Biochemist: The target is the flagellar protein FlgN from a Syntrophomonadaceae bacterium, and the design is a 76-residue minibinder.

Target sequence: MNQKLNQYVEILSQQNRVLRGLLELTREKKQYIILGEVRELDGLLKKEAGLVMSLEALEERRFHSQGELIHLLGAAGEESGASRLLEMVREKGFSGVEALQEQLEEMQAAVNMLKLLNRENEDLINQSLAFIQSLEEAVTRGGASTYSREGTMVDSKSKLTILDRKV

Starting binder: MEEELKEVKKEEKELKKEEKKVDKKMEKVKNKNGPGMKIIKFLLKILKSLVELAYDLVKSQVSILEMLIKIKNGLN

This is the structural model for those sequences.
Amino acid sequence: MNQKLNQYVEILSQQNRVLRGLLELTREKKQYIILGEVRELDGLLKKEAGLVMSLEALEERRFHSQGELIHLLGAAGEESGASRLLEMVREKGFSGVEALQEQLEEMQAAVNMLKLLNRENEDLINQSLAFIQSLEEAVTRGGASTYSREGTMVDSKSKLTILDRKV
Amino acid sequence: MEEELKEVKKEEKELKKEEKKVDKKMEKVKNKNGPGMKIIKFLLKILKSLVELAYDLVKSQVSILEMLIKIKNGLN
């Protein structure tokens, strides 16, 4: 039992290492967005894809290990997530509850932070798009005529609204 | 998170349409010349690069959100 719980916690620890790597890459994306460096983004996206693949493989291992633990806890056939597993381990009084809880809390925090940082990067690229679109339209309008089209401004605002998302 | 994934997938499609729109504008001015046209061509080039960057970022976000949904479901 304790050996199986330690193996499960180790899988979570490995997942958290990959999530920390993804967080680092997401912060680097911000630099590339600010600087408009499309070529550097290709390299970053390849690293990211590798980390996502690693995390998917670890999630499969976690699911299998979780099923073994649930079976050993006498709840075979019950559909249970990691939160339910933590409750059962705590109720039975096994050592290692604190380590399990710490890894699960870190994982939840990393997932939430990654979501937040990706949303920030989305907002930045949309602002950059809107700025350049406004400049292009202003230069085109100045060269063609003083006939301003409300549609031109609406198109820019519509694009910002479509790309601007609420949580 | 499922709602967010749906919105990001919609964004992906809109950015692809925007890329085609920029390409059409670049083709319309391809053979035009003059100092004012040089600035317009430059701005369209920058806009094309930014749309491609946005498209790449949104594709990345779809992949990450799909993975985060799997992890979050496993926590529950």

What is the site like?

Structural biologist: It is long and mostly helical, with hydrophobic patches among charged and polar residues. The binder's second helix supplies most of the starting contacts. All structures and outcomes here are computed, with no experimental test behind them. Each variant is compared with the working design, the best so far, and only improvements are carried forward.

Biochemist: In that second helix, binder Asp56 sits near the target's like-charged Asp42, and Gly74 makes a backbone hydrogen bond with target Ala82. Does Asp56→Gly + Gly74→Pro improve affinity?

Structural biologist: No, predicted affinity drops. Pro74 meets target Arg62 but loses the hydrogen bond. Glycine and proline both tend to destabilize helices, so either could be responsible.

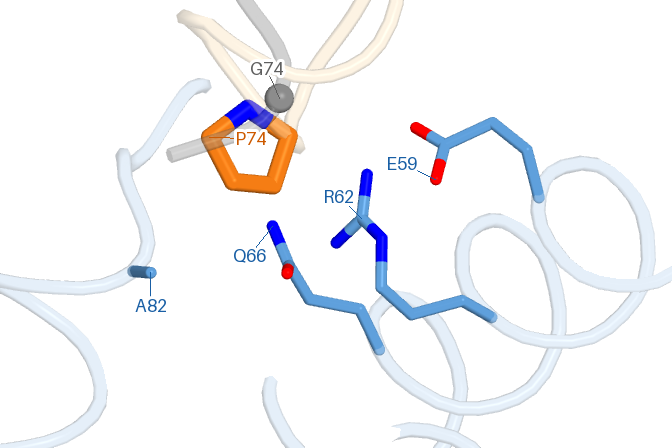
Gly74→Pro near target Arg62 and Ala82, with the old residue gray, the new one orange and target residues blue. In every panel, a dashed line is a polar contact in that particular model; the description keeps to bonds found in a majority of the models.

Biochemist: Binder Val8, in the first helix, grazes target Glu122, and Lys70 forms a salt bridge with target Glu56. Would Val8→Met + Lys70→Glu hold more firmly?

Structural biologist: No, about as firmly, by prediction. Met8 still only grazes, and Glu70 rests against target Glu59. The bridge seems dispensable.

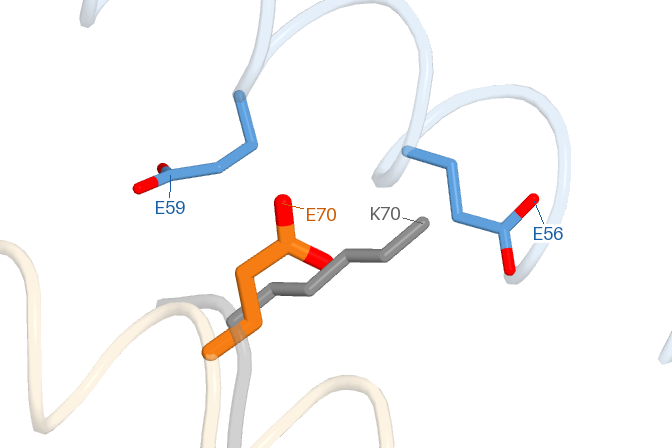
Lys70→Glu beside target Glu56 and Glu59.

Biochemist: Binder Met67 touches target Leu55. Leu75 lies against target Met107 and Gln108, its backbone hydrogen-bonded to target Ala82 and Ser83. Is binding less tight after Asp56→Ser + Met67→Ile + Leu75→Lys?

Structural biologist: Yes, it is modelled as less tight. Ile67 keeps target Leu55, but Lys75 finds no stable contact, and the neighboring Gly74 loses its hydrogen bond. A charge may unseat this end of the helix.

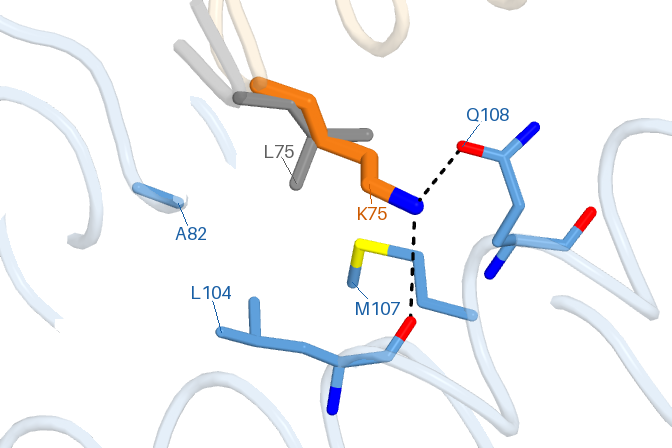
Leu75→Lys near target Ala82, Met107 and Gln108.

Biochemist: Binder Glu4 touches target Lys115, Glu18 hydrogen-bonds to target Gln133, and Ile64 meets target Glu48. What is your estimate for Glu4→Leu + Glu18→Leu + Ile64→Leu?

Structural biologist: It greatly impairs predicted binding. The binder docks differently, with Leu18 on target Ile125 and Asn126, and Leu64 on target Leu19 and Leu55. The altered hydrophobic surface may encourage another arrangement, though no single replacement can be blamed.

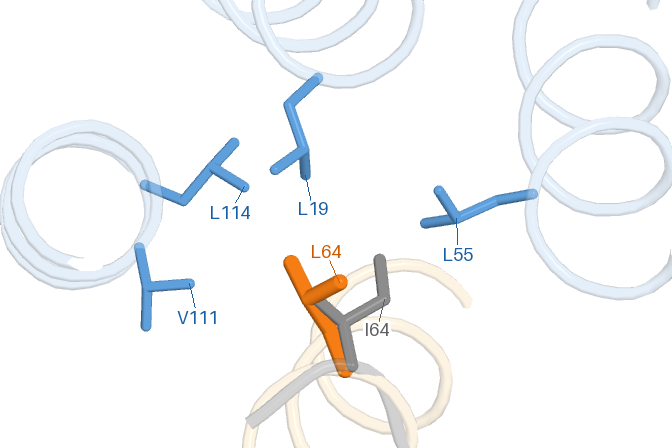
Ile64→Leu near target Leu19 and Leu55, with the earlier binder overlaid on the variant's pose.

Biochemist: Binder Gln61 touches target Glu122 and hydrogen-bonds to the backbone of target Asn118. Does Gln61→Glu + Lys70→Ala improve affinity?

Structural biologist: No, computed affinity is steady. That bond and Lys70's bridge disappear, and Glu61 sits near the negative target Glu122. The contacts don't explain this tolerance.

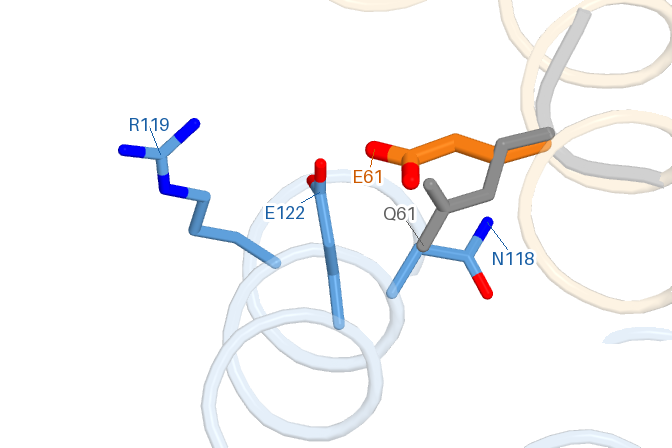
Gln61→Glu beside target Asn118 and Glu122.

Biochemist: Binder Ile71 nestles among target Leu55, Met107 and Val111, while Glu4 rests on target Lys115. Would Glu4→Gln + Ile71→Arg grip more firmly?

Structural biologist: No, the predicted grip is far weaker. No reliable docking emerges, so there are no new contacts to describe. The likeliest cause is a long, charged arginine entering a hydrophobic patch.

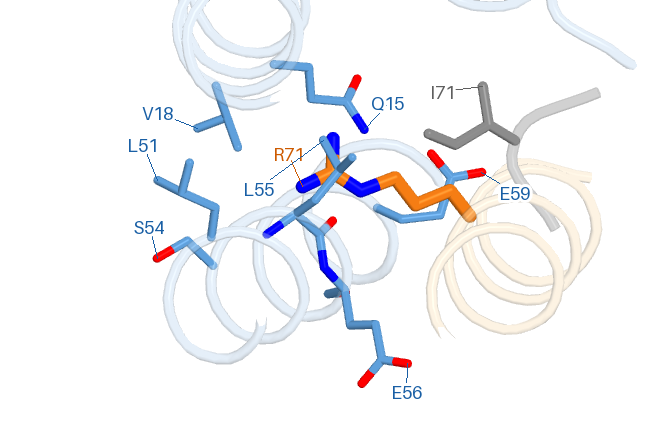
Ile71→Arg near target Leu55, Glu56 and Glu59, with the variant overlaid on the earlier design's pose.

Biochemist: Binder Glu7 and Val58 have no consistent partners, while Ile64 meets target Glu48. Will the target be bound less tightly after Glu7→Gln + Val58→Lys + Ile64→Lys?

Structural biologist: No, about equally tightly in the model. Lys58 and Lys64 form salt bridges with target Glu122 and Glu48, respectively. Lys64's closeness to target Lys29, along with lost first-helix contacts, may cancel the benefit.

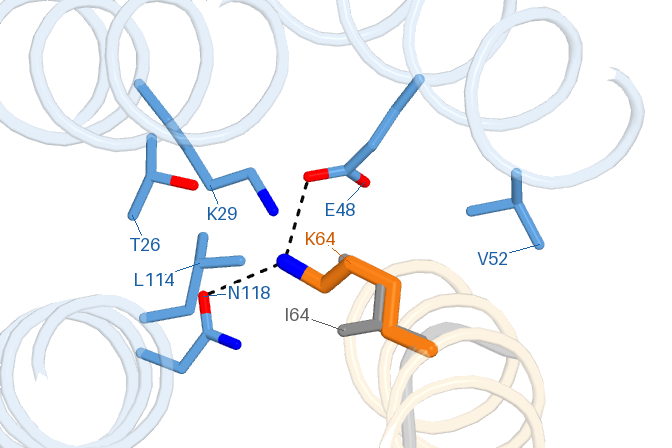
Ile64→Lys among target Lys29, Glu48 and Asn118.

Biochemist: Binder Leu68 lies against target Val111 and Leu114, next to the target Lys115 that Glu4 touches. How would you rate Glu4→Asp + Leu68→Arg?

Structural biologist: It is expected to impair binding. Arg68 leaves target Val111 and approaches the like-charged Lys115, and several first-helix contacts disappear. Repulsion and poorer hydrophobic packing are plausible causes, though the shorter Asp4 could contribute.

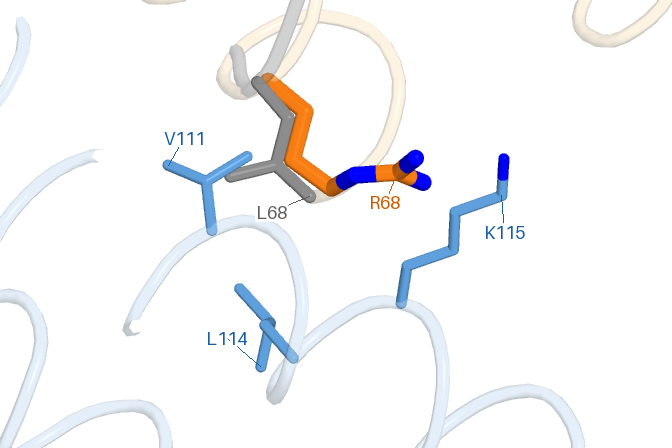
Leu68→Arg beside target Val111, Leu114 and Lys115.

Biochemist: Binder Lys21 has no regular partner, Leu44 touches target Glu136, and Asp56 is still near target Asp42. Does Lys21→Met + Leu44→Ile + Asp56→Ser raise affinity?

Structural biologist: No, predicted affinity holds level, so the starting binder remains the working design. Met21 stays unengaged, Ile44 brushes target Glu136, and Ser56 brushes target Leu45. Removing the like-charge pairing brings no evident gain. Since Ser56 is tolerated here, its earlier companions, Ile67 and Lys75, look more suspect.

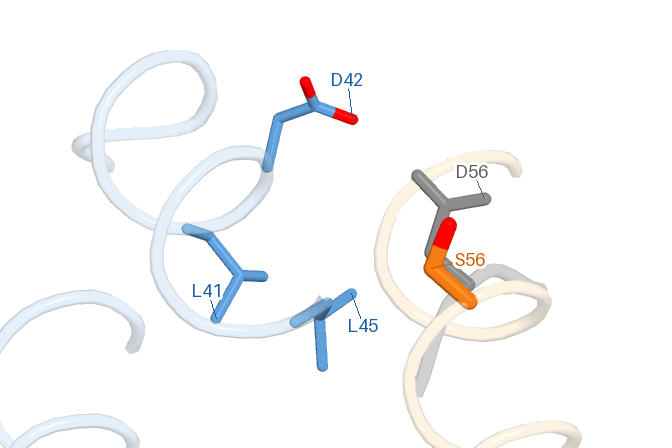
Asp56→Ser near target Leu41, Asp42 and Leu45.

Biochemist: In the first helix, binder Glu14 makes no lasting contact, and Glu18 bonds to target Gln133. Would Glu14→Lys + Glu18→Val give a firmer hold?

Structural biologist: Yes, the modelled hold is firmer, and this becomes the working design. The binder shifts, with Lys14 skimming target Gln133 and Val18 meeting target Glu136. Binder Glu4 and Val8 settle on target Glu122, and Glu11 leaves that negative neighbor for target Leu129, although Lys25 loses its salt bridge to target Glu136. Shedding negative charge may help the helix sit along this acidic stretch, but the two replacements can't be separated.

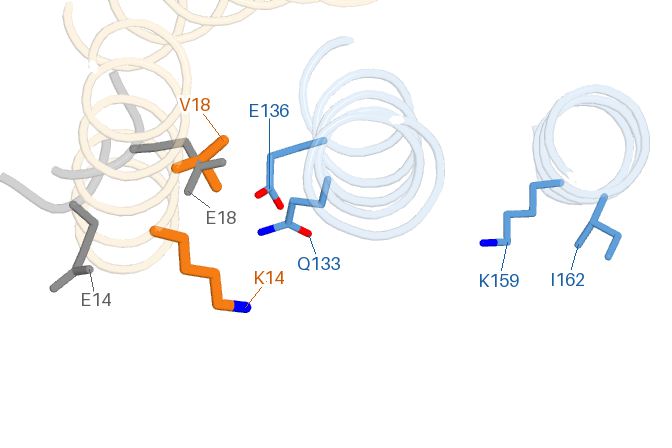
Glu14→Lys + Glu18→Val near target Gln133 and Glu136.

Biochemist: Binder Glu4 now presses on the like-charged target Glu122, Ile40 touches target Gly143, and Ala54 scarcely reaches target Leu129 and Ile132. Is binding looser after Glu4→Gln + Ile40→Lys + Ala54→Leu?

Structural biologist: No, it is predicted to be tighter, and all three are kept. Gln4 hydrogen-bonds to target Glu122 and the backbone of target Lys115. Leu54 fits against target Ser128, Leu129 and Ile132, while Lys40 only grazes target Val139. Turning repulsion into hydrogen bonding and filling a hydrophobic gap could both help.

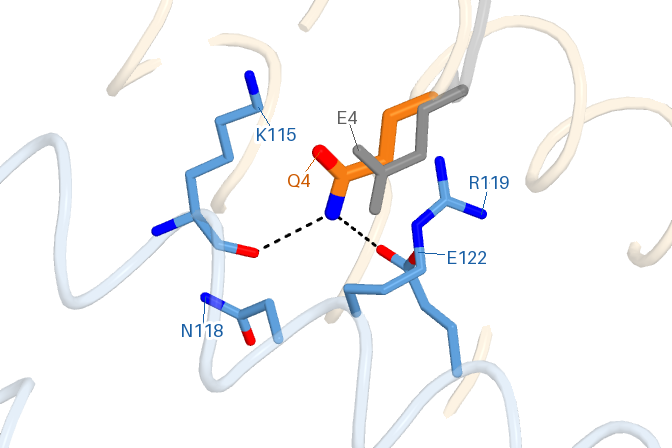
Glu4→Gln beside target Lys115, Arg119 and Glu122.

Biochemist: Binder Glu11 now rests on target Asn126, and Leu75 still lies on target Met107 and Gln108. What do you expect from Glu11→Ala + Leu75→Phe?

Structural biologist: Predicted binding is maintained, so neither is adopted. Ala11 hardly reaches the target. Phe75 preserves leucine's contacts and adds target Leu104, suggesting that this patch has room for a larger hydrophobic group.

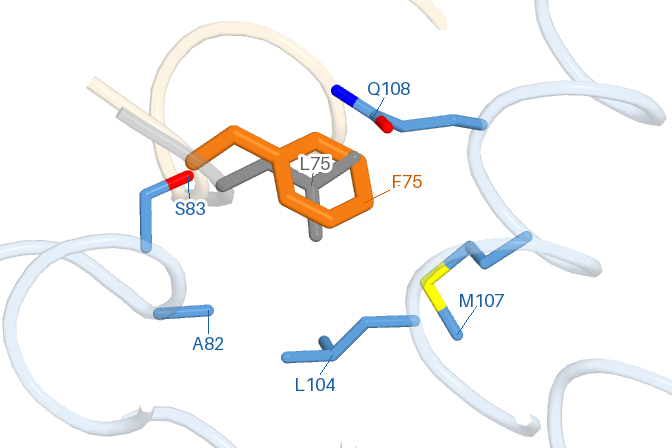
Leu75→Phe among target Ser83, Leu104, Met107 and Gln108.

Biochemist: One turn along from Glu11, binder Leu15 touches target Leu129. Does Glu11→Leu + Leu15→Ile improve affinity?

Structural biologist: Yes, computed affinity improves, and both join the working design. Leu11 covers target Ile125 and Asn126, while Ile15 stays on target Leu129, joined by binder Val18. The variant with Ala11 gained nothing, so hydrophobic reach may matter more than simply removing the charge, though Ile15 may share the credit.

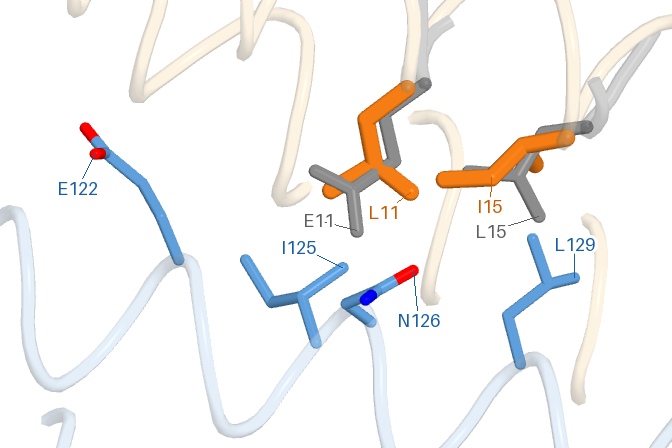
Glu11→Leu + Leu15→Ile along target Ile125, Asn126 and Leu129.

Biochemist: Binder Lys21 grazes target Glu136, while Lys25 again bridges to it and hydrogen-bonds to target Thr140. Leu47 lies on target Leu135 and Glu136. Would Lys21→Arg + Lys25→Glu + Leu47→Ala hold more firmly?

Structural biologist: No, the predicted hold is about the same. Glu25 brings a like charge toward target Glu136, and Ala47 gives up most of its packing. Arg21 takes over the salt bridge, which may compensate.

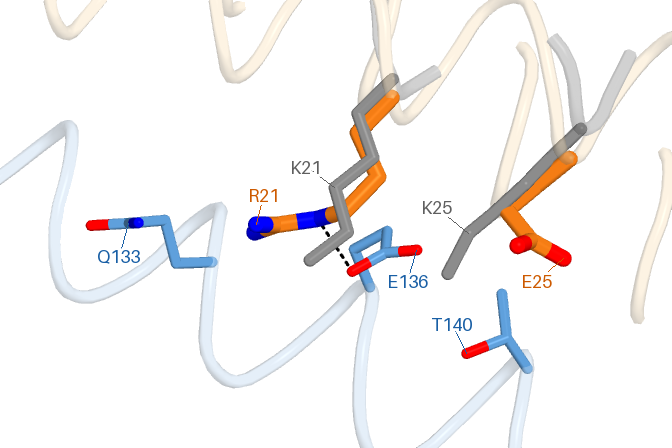
Lys21→Arg + Lys25→Glu near target Glu136 and Thr140.

Biochemist: Binder Ile15 sits on target Leu129, Asp56 brushes target Leu45, and Met67 spans target Leu55, Glu56 and Glu59. Will binding be less tight after Ile15→Leu + Asp56→Lys + Met67→Tyr?

Structural biologist: Yes, less tight by prediction, despite a new salt bridge from Lys56 to target Asp42. Leu15 keeps its partner, but Tyr67 misses target Glu59, and binder Ile71 loses target Leu55. The rigid ring may fit less well than flexible methionine, though the other replacements could matter too.

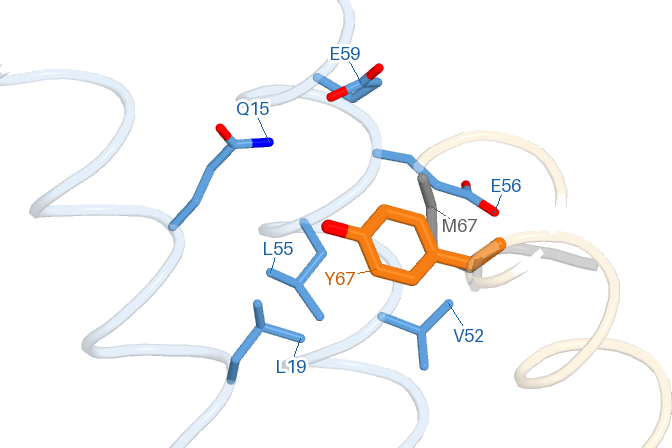
Met67→Tyr beside target Leu55, Glu56 and Glu59.

Biochemist: Binder Lys25 engages target Glu136 and Thr140, and Leu43 touches target Val139. What is your estimate for Lys25→Tyr + Leu43→Met?

Structural biologist: It is expected to maintain binding, and the working design stands. Tyr25 rests on target Thr140 without lysine's polar bonds, while Met43 and binder Leu47 both touch target Val139. Either those bonds contribute little or the packing offsets their loss.

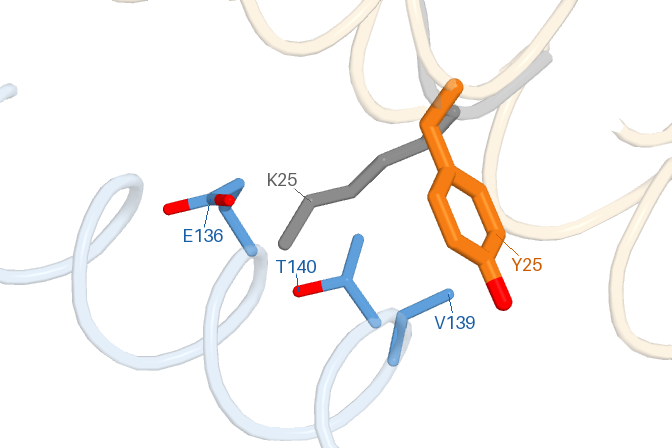
Lys25→Tyr near target Glu136, Val139 and Thr140.

Biochemist: Binder Gln4 bonds to target Lys115 and Glu122, Leu47 meets target Leu135 and Glu136, and Leu75 contacts target Ser83, Met107 and Gln108. Does Gln4→Tyr + Leu47→Phe + Leu75→Met improve affinity?

Structural biologist: No, predicted affinity falls sharply. The binder adopts another orientation, with Tyr4 on target Leu45 and Lys46, Phe47 near target Leu104 and Met107, and Met75 disengaged. The new rings may fit the original interface poorly, but no one replacement is isolated.

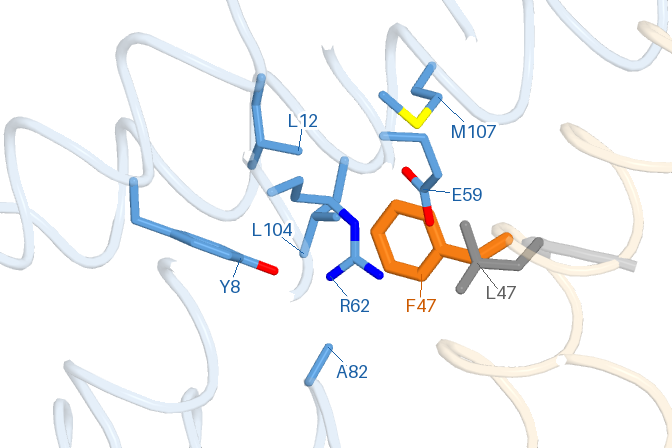
Leu47→Phe near target Leu12, Leu104 and Met107, with the earlier binder overlaid on the variant's pose.

Biochemist: Which design comes out best overall?

Structural biologist: The one carrying Glu4→Gln + Glu11→Leu + Glu14→Lys + Leu15→Ile + Glu18→Val + Ile40→Lys + Ala54→Leu. Its predicted binding is far better than the starting binder's, and its interface is modelled with confidence.

Final binder: MEEQLKEVKKLEKKIKKVEKKVDKKMEKVKNKNGPGMKIKKFLLKILKSLVELLYDLVKSQVSILEMLIKIKNGLN

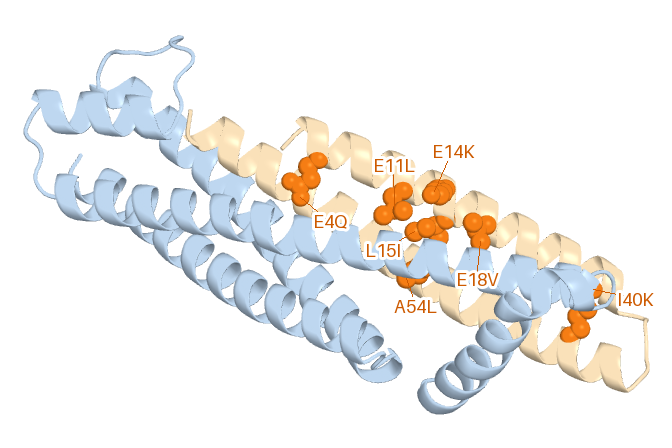
The final complex, with the target pale blue, the binder pale orange and side chains that differ from the start as orange spheres.

Biochemist: So what does this target want from a binder?

Structural biologist: The predictions favor a hydrophobic stripe along the binder's second helix. Leu50 and Leu54 meet target Ile132, Leu53 and Leu57 meet target Leu41, and Met67, Leu68, Ile71 and Leu75 cover the patch around target Leu55, Met107 and Val111. Binder Ser60 and Gln61 supply hydrogen bonds midway, and the backbone of positions 74 to 76 pairs with target Gly81 to Ser83.

On the first helix, they favor a neutral hydrogen-bonding side chain at position 4, aliphatic ones at 11, 15 and 18 along target Ile125 and Leu129, and less negative charge, though these gains came in combinations.

They disfavor variants with a positive charge at 68, 71 or 75, with helix-breaking residues in the second helix, or with aromatic rings at 4, 47 or 67, again without isolating each cause. Salt bridges come and go with little apparent benefit, so preserving the hydrophobic fit looks like the better priority.